# A nanobody against a DUF5071 domain: substitution notebook

The target is a DUF5071 domain-containing protein from the bacterium Chitinophaga, and the sequence used here may be one domain of it. The binder is a nanobody of 121 residues. Both chains are numbered sequentially from their first residue.

Target sequence: MKRYLPKQKLDMEAVEYLQTCNFADIRQDVPALLEWLQDLNWMVGDGIGDYLRPHVNEIKEDILPILLSDDDQWKYGIVICLLYTTTVKLDEAYLPVLQRMAADPVGEEKDWELDEWAEKILRKQV

Starting nanobody sequence: QVQLVESGGGLVQAGDSLRLSCAASGLVFSLKLMGWFRQAPGREREFVASIIIKYNITYGTDSVKGRFAISRDNAKNTMYLQMNSLKPEDTAVYYCAAATRLGKPGEFDYWGQGTQVTVSS

Co-folded model of the target and the binder:
């Protein structure tokens, strides 16, 4: 088990260690880290989100499948922790799914207000 | 355990501004979400605005967009609702709410006693 991968939702030692790691060294484990954003009430998610937020464009290949999935709570975690809160201008690859969420929310996306959050993100790119 | 106390309500004329305050005390470090709701006589309580504390991210319902602004002073654990261009339709009891969990929007665990806002024409 890699030292920077939380063993459970309260493993703050792993999250603290993650902050000391070079991104290139942990890049292969970003999909595992993103799993901790499925519920923003999990304590480790805050630090994982803070770590990944500057890298949203570098990890778009791991994020986009989540945004295209049925897991609307996970989408909410990604949007709040990463896409809305990043100071980085988003890669154009994000725009089609955000435009779809804003204009045509499906499943529980509207219940999670993902249409409103997607619209806010799109306004920030202009 | 969290206690919420609203203040700042009153009687004002249409077009006036008013700022509501909600002071939080108790286990305030556990809070993740705060918000404002309102209830007019004979109507269901409706959501007005909320703030996600960690990120200072705000959301407000369509009926008040552009007129009301939510904010929070983290040092004082106090949330505010700045209400501008008030209309008689804004007359209601305004409630502060808070939650220790983020869930679907509108899920709150703690409630204040409310403060009356009355807007005369």
């Amino acid at each position: 088990m890699k030292r920077y991968l939380p063993k459970q939702k309260l493993d703050m030692e792993a999250v603290e260690y993650l902050q000391t790691c070079n991104f290139a060294d942990i890049r292969q484990d970003v999909p595992a880290l993103l799993e901790w954003l499925q519920d923003l009430n999990w304590m480790v998610g805050d630090g994982i989100g803070d770590y990944l937020r500057p890298h949203v464009n570098e990890i778009k290949e791991d994020i986009l499948p989540i945004l295209l999935s049925d897991d609307d709570q996970w989408k909410y975690g990604i949007v709040i922790c990463l896409l809305y809160t990043t100071t980085v201008k988003l890669d154009e690859a994000y725009l089609p799914v955000l435009q779809r969420m804003a204009a045509d929310p499906v499943g529980e996306e509207k219940d999670w207000e993902l249409d409103e959050w997607a619209e806010k993100i799109l306004r920030k790119q202009v | 355990q969290v206690q919420l106390v609203e203040s700042g309500g009153g009687l004002v004329q249409a077009g006036d501004s008013l700022r509501l305050s909600c002071a939080a005390s108790g286990l305030v470090f556990s809070l993740k979400l705060m918000g404002w709701f309102r209830q007019a006589p004979g109507r269901e309580r409706e959501f007005v605005a909320s703030i996600i504390i960690k990120y200072n991210i705000t959301y407000g319902t369509d009926s008040v967009k552009g007129r009301f602004a939510i904010s929070r002073d983290n040092a004082k654990n106090t949330m505010y609702l700045q209400m501008n261009s008030l209309k008689p339709e804004d007359t209601a009891v305004y409630y502060c709410a808070a939650a220790t969990r983020l869930g679907k929007p509108g899920e709150f665990d703690y409630w204040g006693q409310g403060t009356q806002v009355t807007v005369s024409s």

The site on the target combines helices and loops. Its nonpolar and aromatic surface includes L40, Y76, I80, C81, W112 and W117. Around this lie many acidic residues, among them D46, D50, E108, D111, E113 and E116, with a few basic ones such as R53 and K120.

In the starting design, CDR2 of the binder covers the middle of the site. Y55 lies against I80, C81 and T85, I57 against Y84 and W117, and K54 forms a salt bridge with D50. From CDR3, L102 covers L40 and its backbone hydrogen-bonds to N41, K104 pairs with E108, and P105 rests on W112 and E113.

All structures and binding effects described here are computed; none has been measured. Each design below starts from the best design so far.

## P105R

This design carries one substitution in CDR3, P105R. It seems to enhance affinity, by prediction, and becomes the best design so far.

P105 packs against the target's W112 and E113. R105 makes only light contact with D111 and E113, so the contacts alone explain little of the gain. A plausible reason is that a positive charge suits this acidic stretch better than proline does. The close approach of the binder's D62 to E116, two like charges, also disappears.

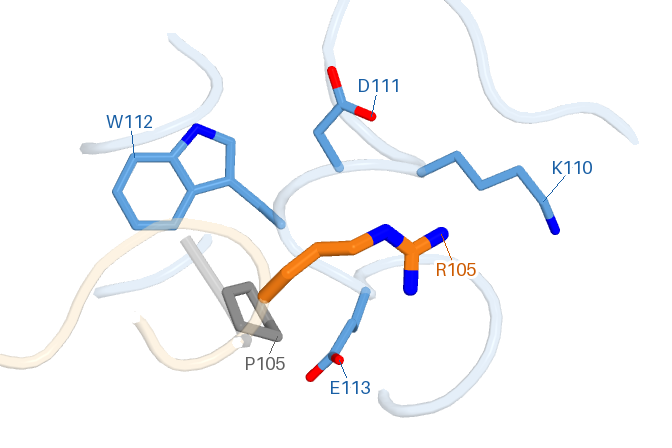
Close-up of P105R, with the old side chain in gray, the new one in orange and target residues K110, D111, W112 and E113 in blue. Dashes in these pictures mark polar contacts in a single prediction; the description keeps to bonds found in a majority of the models.

## Y55Q

The substitution is Y55Q, in CDR2. Compared with the best design so far, it produces much looser predicted binding, and it is not carried forward.

Y55 lies on I80, C81 and T85. With Q55, the model finds no arrangement it can trust, so no new contacts can be read. Glutamine has no aromatic ring and is more polar, which probably suits the nonpolar I80 poorly. As the only change, Y55Q accounts for the whole loss.

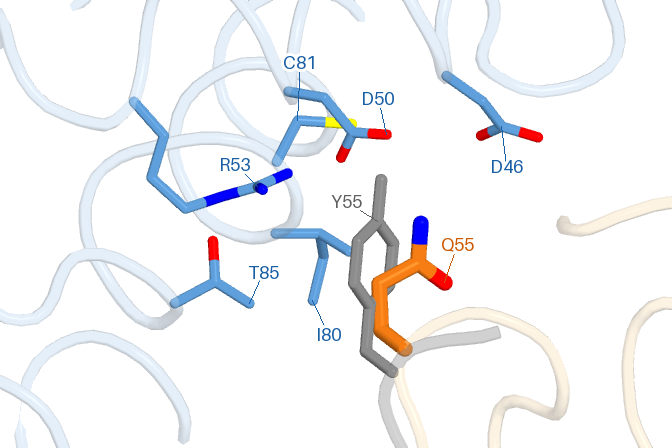
Close-up of Y55Q, with target residues D46, D50, R53, I80, C81 and T85.

## K32R and K104G

Two substitutions come together, K32R in CDR1 and K104G in CDR3. Their joint effect on predicted binding is strongly negative, and the best design so far stays in place.

K32 only grazes L40, N41 and D46, whereas K104 pairs with E108 and packs on D111 and W112. The new complex is not modelled with confidence. K32R keeps the positive charge while K104G removes one, so K104G looks the likelier cause, though this design cannot separate them.

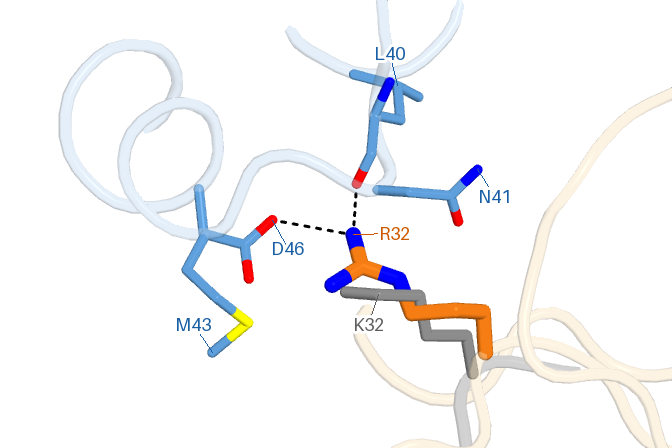
Close-up of K32R, with target residues L40, N41, M43 and D46.

## Y55R, L102V and R105P

This design joins Y55R in CDR2 with L102V and R105P in CDR3. Together they seem to diminish affinity greatly, by prediction, and the design is set aside.

Y55 covers I80, C81 and T85, L102 covers L40, and R105 lightly touches D111 and E113. The replacements have no dependable placement. Y55R puts a charge where an aromatic ring meets nonpolar surface, a likely problem, but the three effects remain entangled.

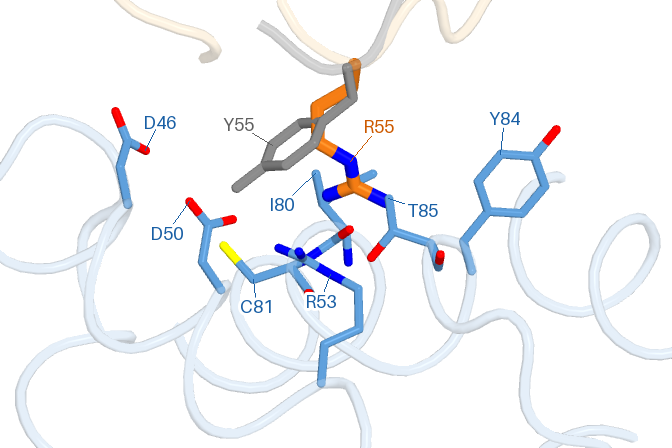
Close-up of Y55R, laid onto the earlier design's pose, with target residues D46, D50, R53, I80, C81, Y84 and T85.

## K54Y and G106H

The substitutions are K54Y in CDR2 and G106H in CDR3. Compared with the best design so far, the pair produces tighter predicted binding and is carried forward.

K54 packs on D46 and forms a salt bridge with D50. Y54 gives up that charge pairing but packs on both acids and hydrogen-bonds to D50. G106 has no steady contact, while H106 packs on and hydrogen-bonds to E113. The binder's K32 also settles against N41. The added polar and packing contacts may explain the gain, but the credit cannot be divided.

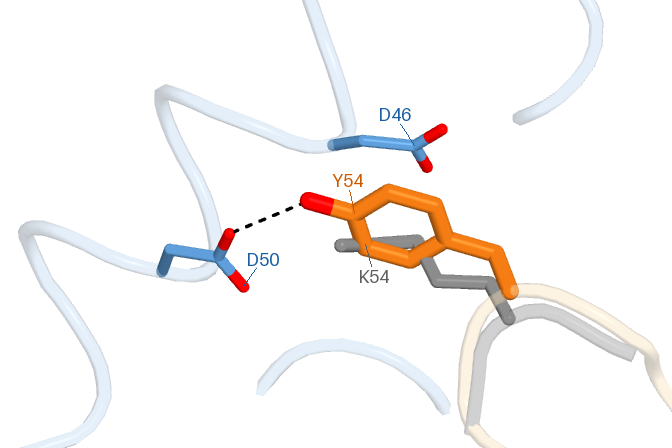
Close-up of K54Y, with target residues D46 and D50.

## Y54F, Y55T and L102N

Here Y54F and Y55T in CDR2 join L102N in CDR3. The effect on predicted binding is strongly negative, and the best design so far is unchanged.

Y54 hydrogen-bonds to D50, Y55 does so to D46 while covering I80, C81 and T85, and L102 lies on L40. None of the new contacts can be read, for want of a trustworthy model. Y55T loses an aromatic ring and L102N puts a polar group against L40. Either could hurt, and nothing here isolates them.

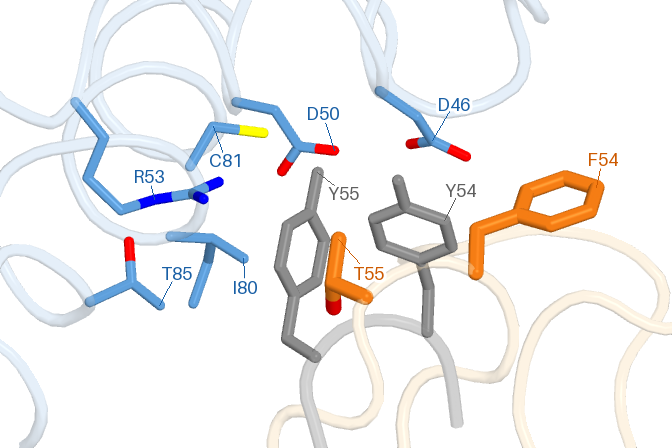
Close-up of Y55T and Y54F, with target residues D46, D50, R53, I80, C81 and T85.

## L102V

The single substitution is L102V, in CDR3. It seems to leave affinity about intact, by prediction, and the best design so far keeps its place.

L102 packs on L40, and its backbone hydrogen-bonds to N41. V102 keeps both contacts and adds Y76, while Y55 gains L40. Against that, R105 loses a backbone hydrogen bond with D111 and H106 loses its packing on E113. Valine is still nonpolar, which probably helps it stand in for leucine.

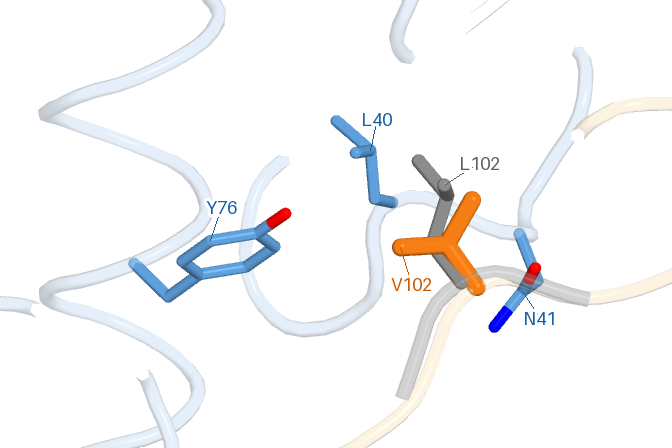
Close-up of L102V, with target residues L40, N41 and Y76.

## L102A and G103F

Two neighbors in CDR3 change, L102A and G103F. Compared with the best design so far, they produce looser predicted binding and are not kept.

A102 still touches L40 and keeps the backbone hydrogen bond to N41, and F103 packs on W112, which G103 only grazes. The listed contacts therefore do not explain the loss. Alanine's smaller side chain may cover L40 less fully, but the share of each substitution is unknown.

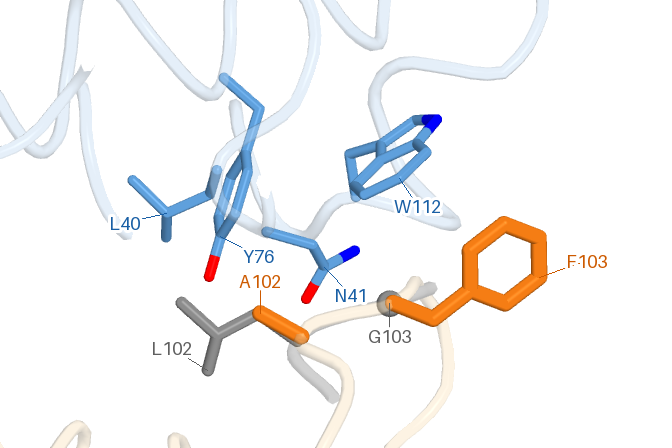
Close-up of L102A and G103F, with target residues L40, N41, Y76 and W112.

## K32I, Y55R and R101E

This design combines K32I in CDR1, Y55R in CDR2 and R101E in CDR3. Their effect on predicted binding is strongly negative, and the best design so far stands.

K32 packs on N41, Y55 covers I80, C81 and T85 and hydrogen-bonds to D46, and R101 packs on N41 and pairs with D39. The replacements yield no reliable interface. R101E reverses a charge that faces an acid, and Y55R again removes the aromatic ring. Both are plausible faults, neither proven.

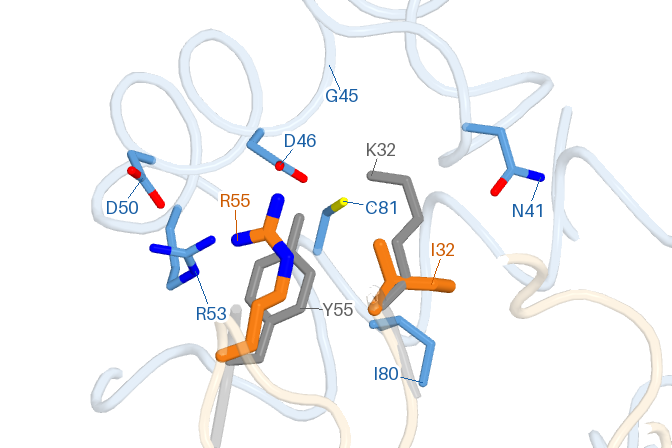
Close-up of Y55R and K32I, laid onto the earlier design's pose, with target residues N41, G45, D46, D50, R53, I80 and C81.

## Y54N

The only substitution is Y54N, in CDR2. It seems to diminish affinity, by prediction, and is not carried forward.

Y54 packs on D46 and D50 and hydrogen-bonds to D50. N54 keeps only a slight touch on D46. Asparagine is polar but much smaller, so the likely cost is reach and contact area.

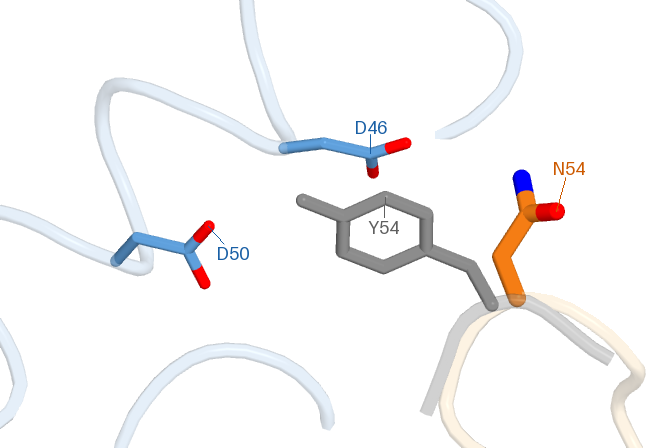
Close-up of Y54N, with target residues D46 and D50.

## K104G

K104G, in CDR3, now appears alone. Compared with the best design so far, it produces looser predicted binding, and the design is dropped.

K104 packs on E108, D111 and W112 and forms a salt bridge with E108. G104 merely skims D111, W112 and E113, and H106 stops packing on E113. Losing a positive charge in acidic surroundings probably accounts for much of this.

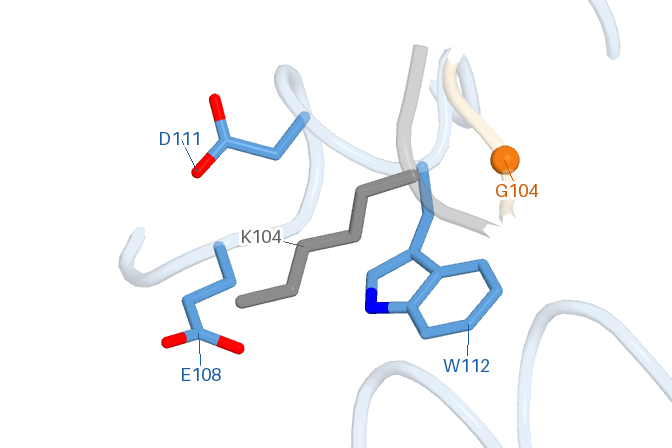
Close-up of K104G, with target residues E108, D111 and W112.

## Y55D, L102I and K104R

The substitutions are Y55D in CDR2 with L102I and K104R in CDR3. Their joint effect on predicted binding is strongly negative, leaving the best design so far as it was.

Y55 hydrogen-bonds to D46 and covers I80, C81 and T85. L102 and K104 hold L40 and E108. The model commits to no pose for the new trio. L102I and K104R are conservative, so Y55D is the natural suspect: it swaps a ring for a negative charge near D46. That remains an inference.

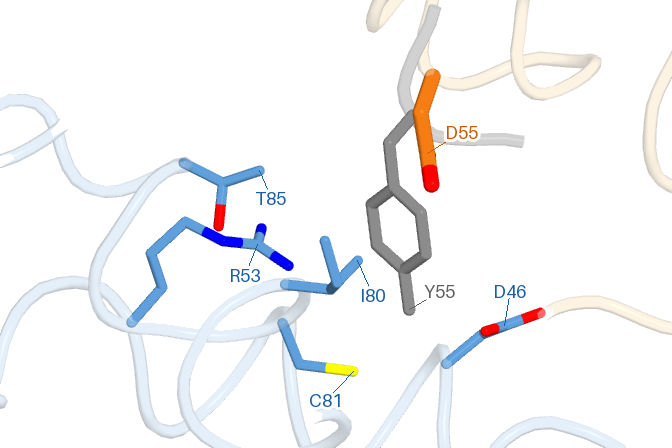
Close-up of Y55D, laid onto the earlier design's pose, with target residues D46, R53, I80, C81 and T85.

## K32R, T58D and E107K

Three substitutions arrive together, K32R in CDR1, T58D in CDR2 and E107K in CDR3. They seem to enhance affinity, by prediction, and the design becomes the best so far.

K32 packs on N41, whereas R32 forms a salt bridge with D46 and hydrogen-bonds to the backbone of L40. D58 lightly touches W117 and K120, and residue 107 has no steady contact before or after. Elsewhere, R105 loses its salt bridge with D111 and H106 its packing on E113. The new charge pairing at R32 is the clearest possible reason, but it is not isolated.

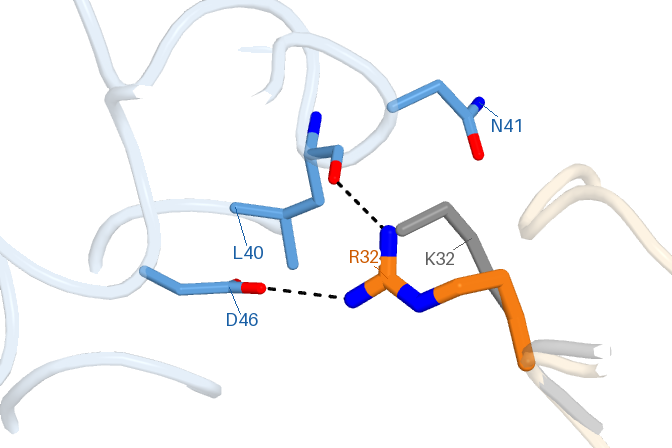
Close-up of K32R, with target residues L40, N41 and D46.

## Y55M, Y59R and R101S

This design carries Y55M and Y59R in CDR2 and R101S in CDR3. Compared with the best design so far, it produces much looser predicted binding and is rejected.

M55 still packs on I80 and C81 but loses T85 and the hydrogen bond to D46. R59 gains salt bridges with E113 and E116, while S101 only brushes N41, where R101 packs. Y54 also loses its packing on D50. The added charge pairs evidently do not offset the rest, perhaps because methionine lacks tyrosine's ring and hydroxyl.

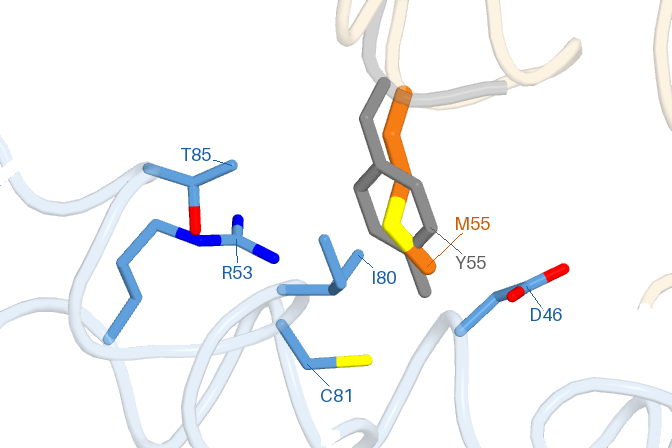
Close-up of Y55M, with target residues D46, R53, I80, C81 and T85.

## Y54R

The substitution is Y54R, in CDR2. Its effect on predicted binding is about neutral, and the best design so far is retained.

Y54 packs on D46 and D50 and hydrogen-bonds to D50. R54 packs on D46 and forms salt bridges with both acids, while I52 gains W117. Charge pairing probably makes up for the lost aromatic contact.

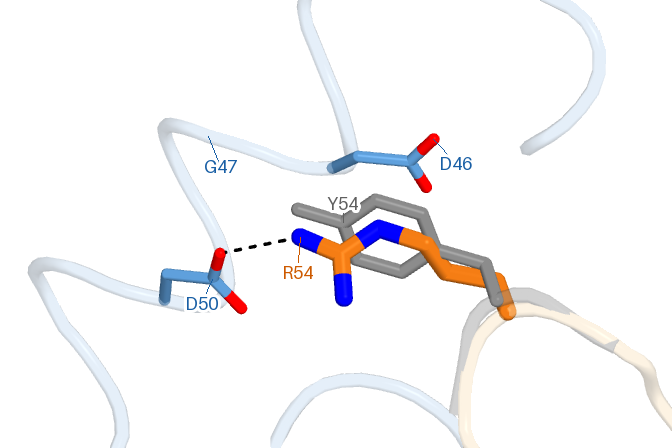
Close-up of Y54R, with target residues D46, G47 and D50.

## R32Q and Y55F

R32Q in CDR1 is paired with Y55F in CDR2. Together they seem to diminish affinity, by prediction, and neither is kept.

R32 pairs with D46 and hydrogen-bonds to the backbone of L40, while Q32 hydrogen-bonds to N41 instead. F55 keeps the packing on I80, C81 and T85 but loses the hydrogen bond to D46. Both substitutions give up a polar link to D46, a likely shared reason, though their separate costs are unknown.

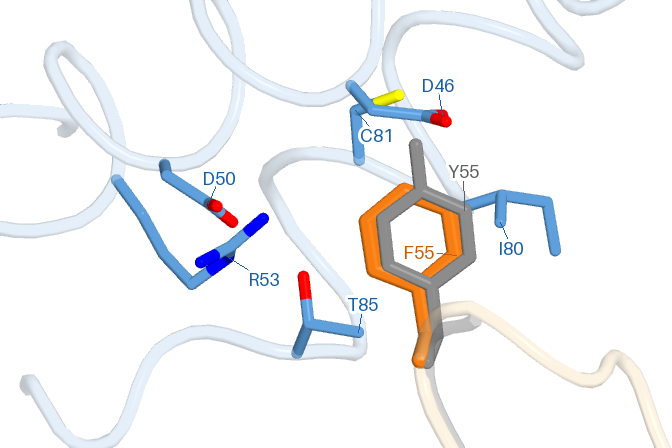
Close-up of Y55F, with target residues D46, D50, R53, I80, C81 and T85.

## Y54R and R105P

Y54R in CDR2 returns, this time with R105P in CDR3. Compared with the best design so far, the pair produces looser predicted binding, and it goes no further.

R54 packs on D46 and pairs with D50. R105 has a backbone hydrogen bond with D111 and a salt bridge with E113, while P105 has no steady contact. Since Y54R alone is about neutral on this same background, the loss points to R105P, which removes a positive charge beside acids.

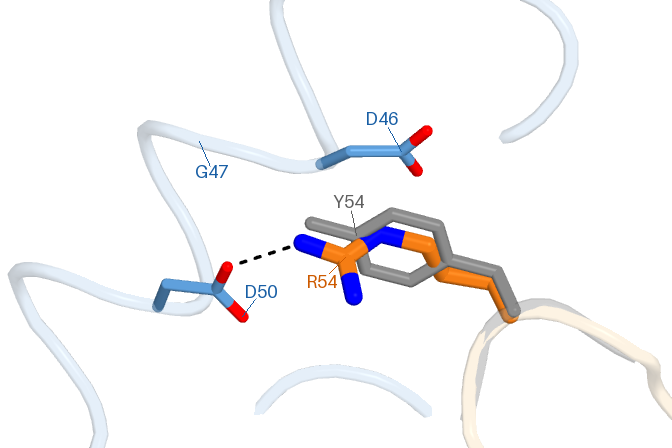
Close-up of Y54R, with target residues D46, G47 and D50.

## D58N and G103R

The substitutions are D58N in CDR2 and G103R in CDR3. Their effect on predicted binding is positive, and the design is carried forward as the best so far.

D58 only skims W117 and K120, whereas N58 forms a backbone hydrogen bond to K120. R103 touches W112 as lightly as G103 does. Elsewhere, I52 gains W117, and R105 packs on and pairs with D111. These added contacts may explain the gain, but it cannot be assigned to either substitution.

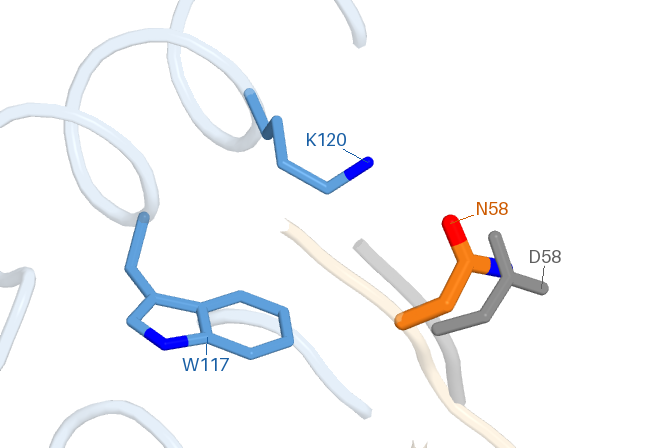
Close-up of D58N, with target residues W117 and K120.

## The overall best design

The design with D58N and G103R is the overall best. It is predicted to bind far better than the starting design, and its interface is modelled with confidence. It differs from the start by K32R, K54Y, T58N, G103R, P105R, G106H and E107K.

Final nanobody sequence: QVQLVESGGGLVQAGDSLRLSCAASGLVFSLRLMGWFRQAPGREREFVASIIIYYNINYGTDSVKGRFAISRDNAKNTMYLQMNSLKPEDTAVYYCAAATRLRKRHKFDYWGQGTQVTVSS

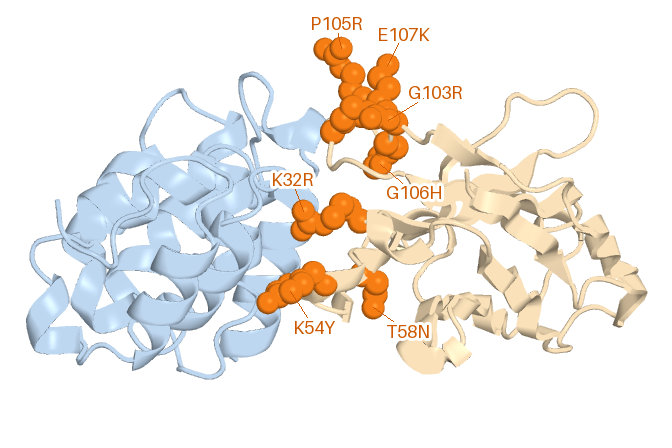
The whole final complex, with the target in pale blue, the binder in pale orange and the side chains that differ from the start as orange spheres.

## What this target wants from a binder

The predictions favor an aromatic anchor at position 55, set on I80, C81 and T85. Tyrosine also reaches D46. Y55Q alone is very costly, and every other design that changes Y55 also loses, though always with companions. Phenylalanine keeps the packing, but its own cost is unresolved.

Around that anchor, the predictions favor side chains that answer the target's acids. Position 54 accepts tyrosine or arginine near D46 and D50, while asparagine appears too small. Position 104 favors lysine beside E108 over glycine; arginine there is not tested alone. Position 105 favors arginine over proline near D111 and E113. Arginine at 32 and histidine at 106 appear in improved designs, but their individual value is unproven.

Position 102 favors a nonpolar side chain against L40. Leucine and valine perform about equally, while the cost of alanine or asparagine is not isolated. At position 58, asparagine arrives with a gain and a backbone link to K120, again in company. Positions 59 and 101 are never tested alone, so keeping Y59 and R101 is merely the cautious choice.

What the predictions advise against is replacing Y55 with a polar or charged residue, shortening 54 to asparagine, and stripping the positive charge from 104 or 105. New charge pairs elsewhere do not reliably make up for a lost anchor.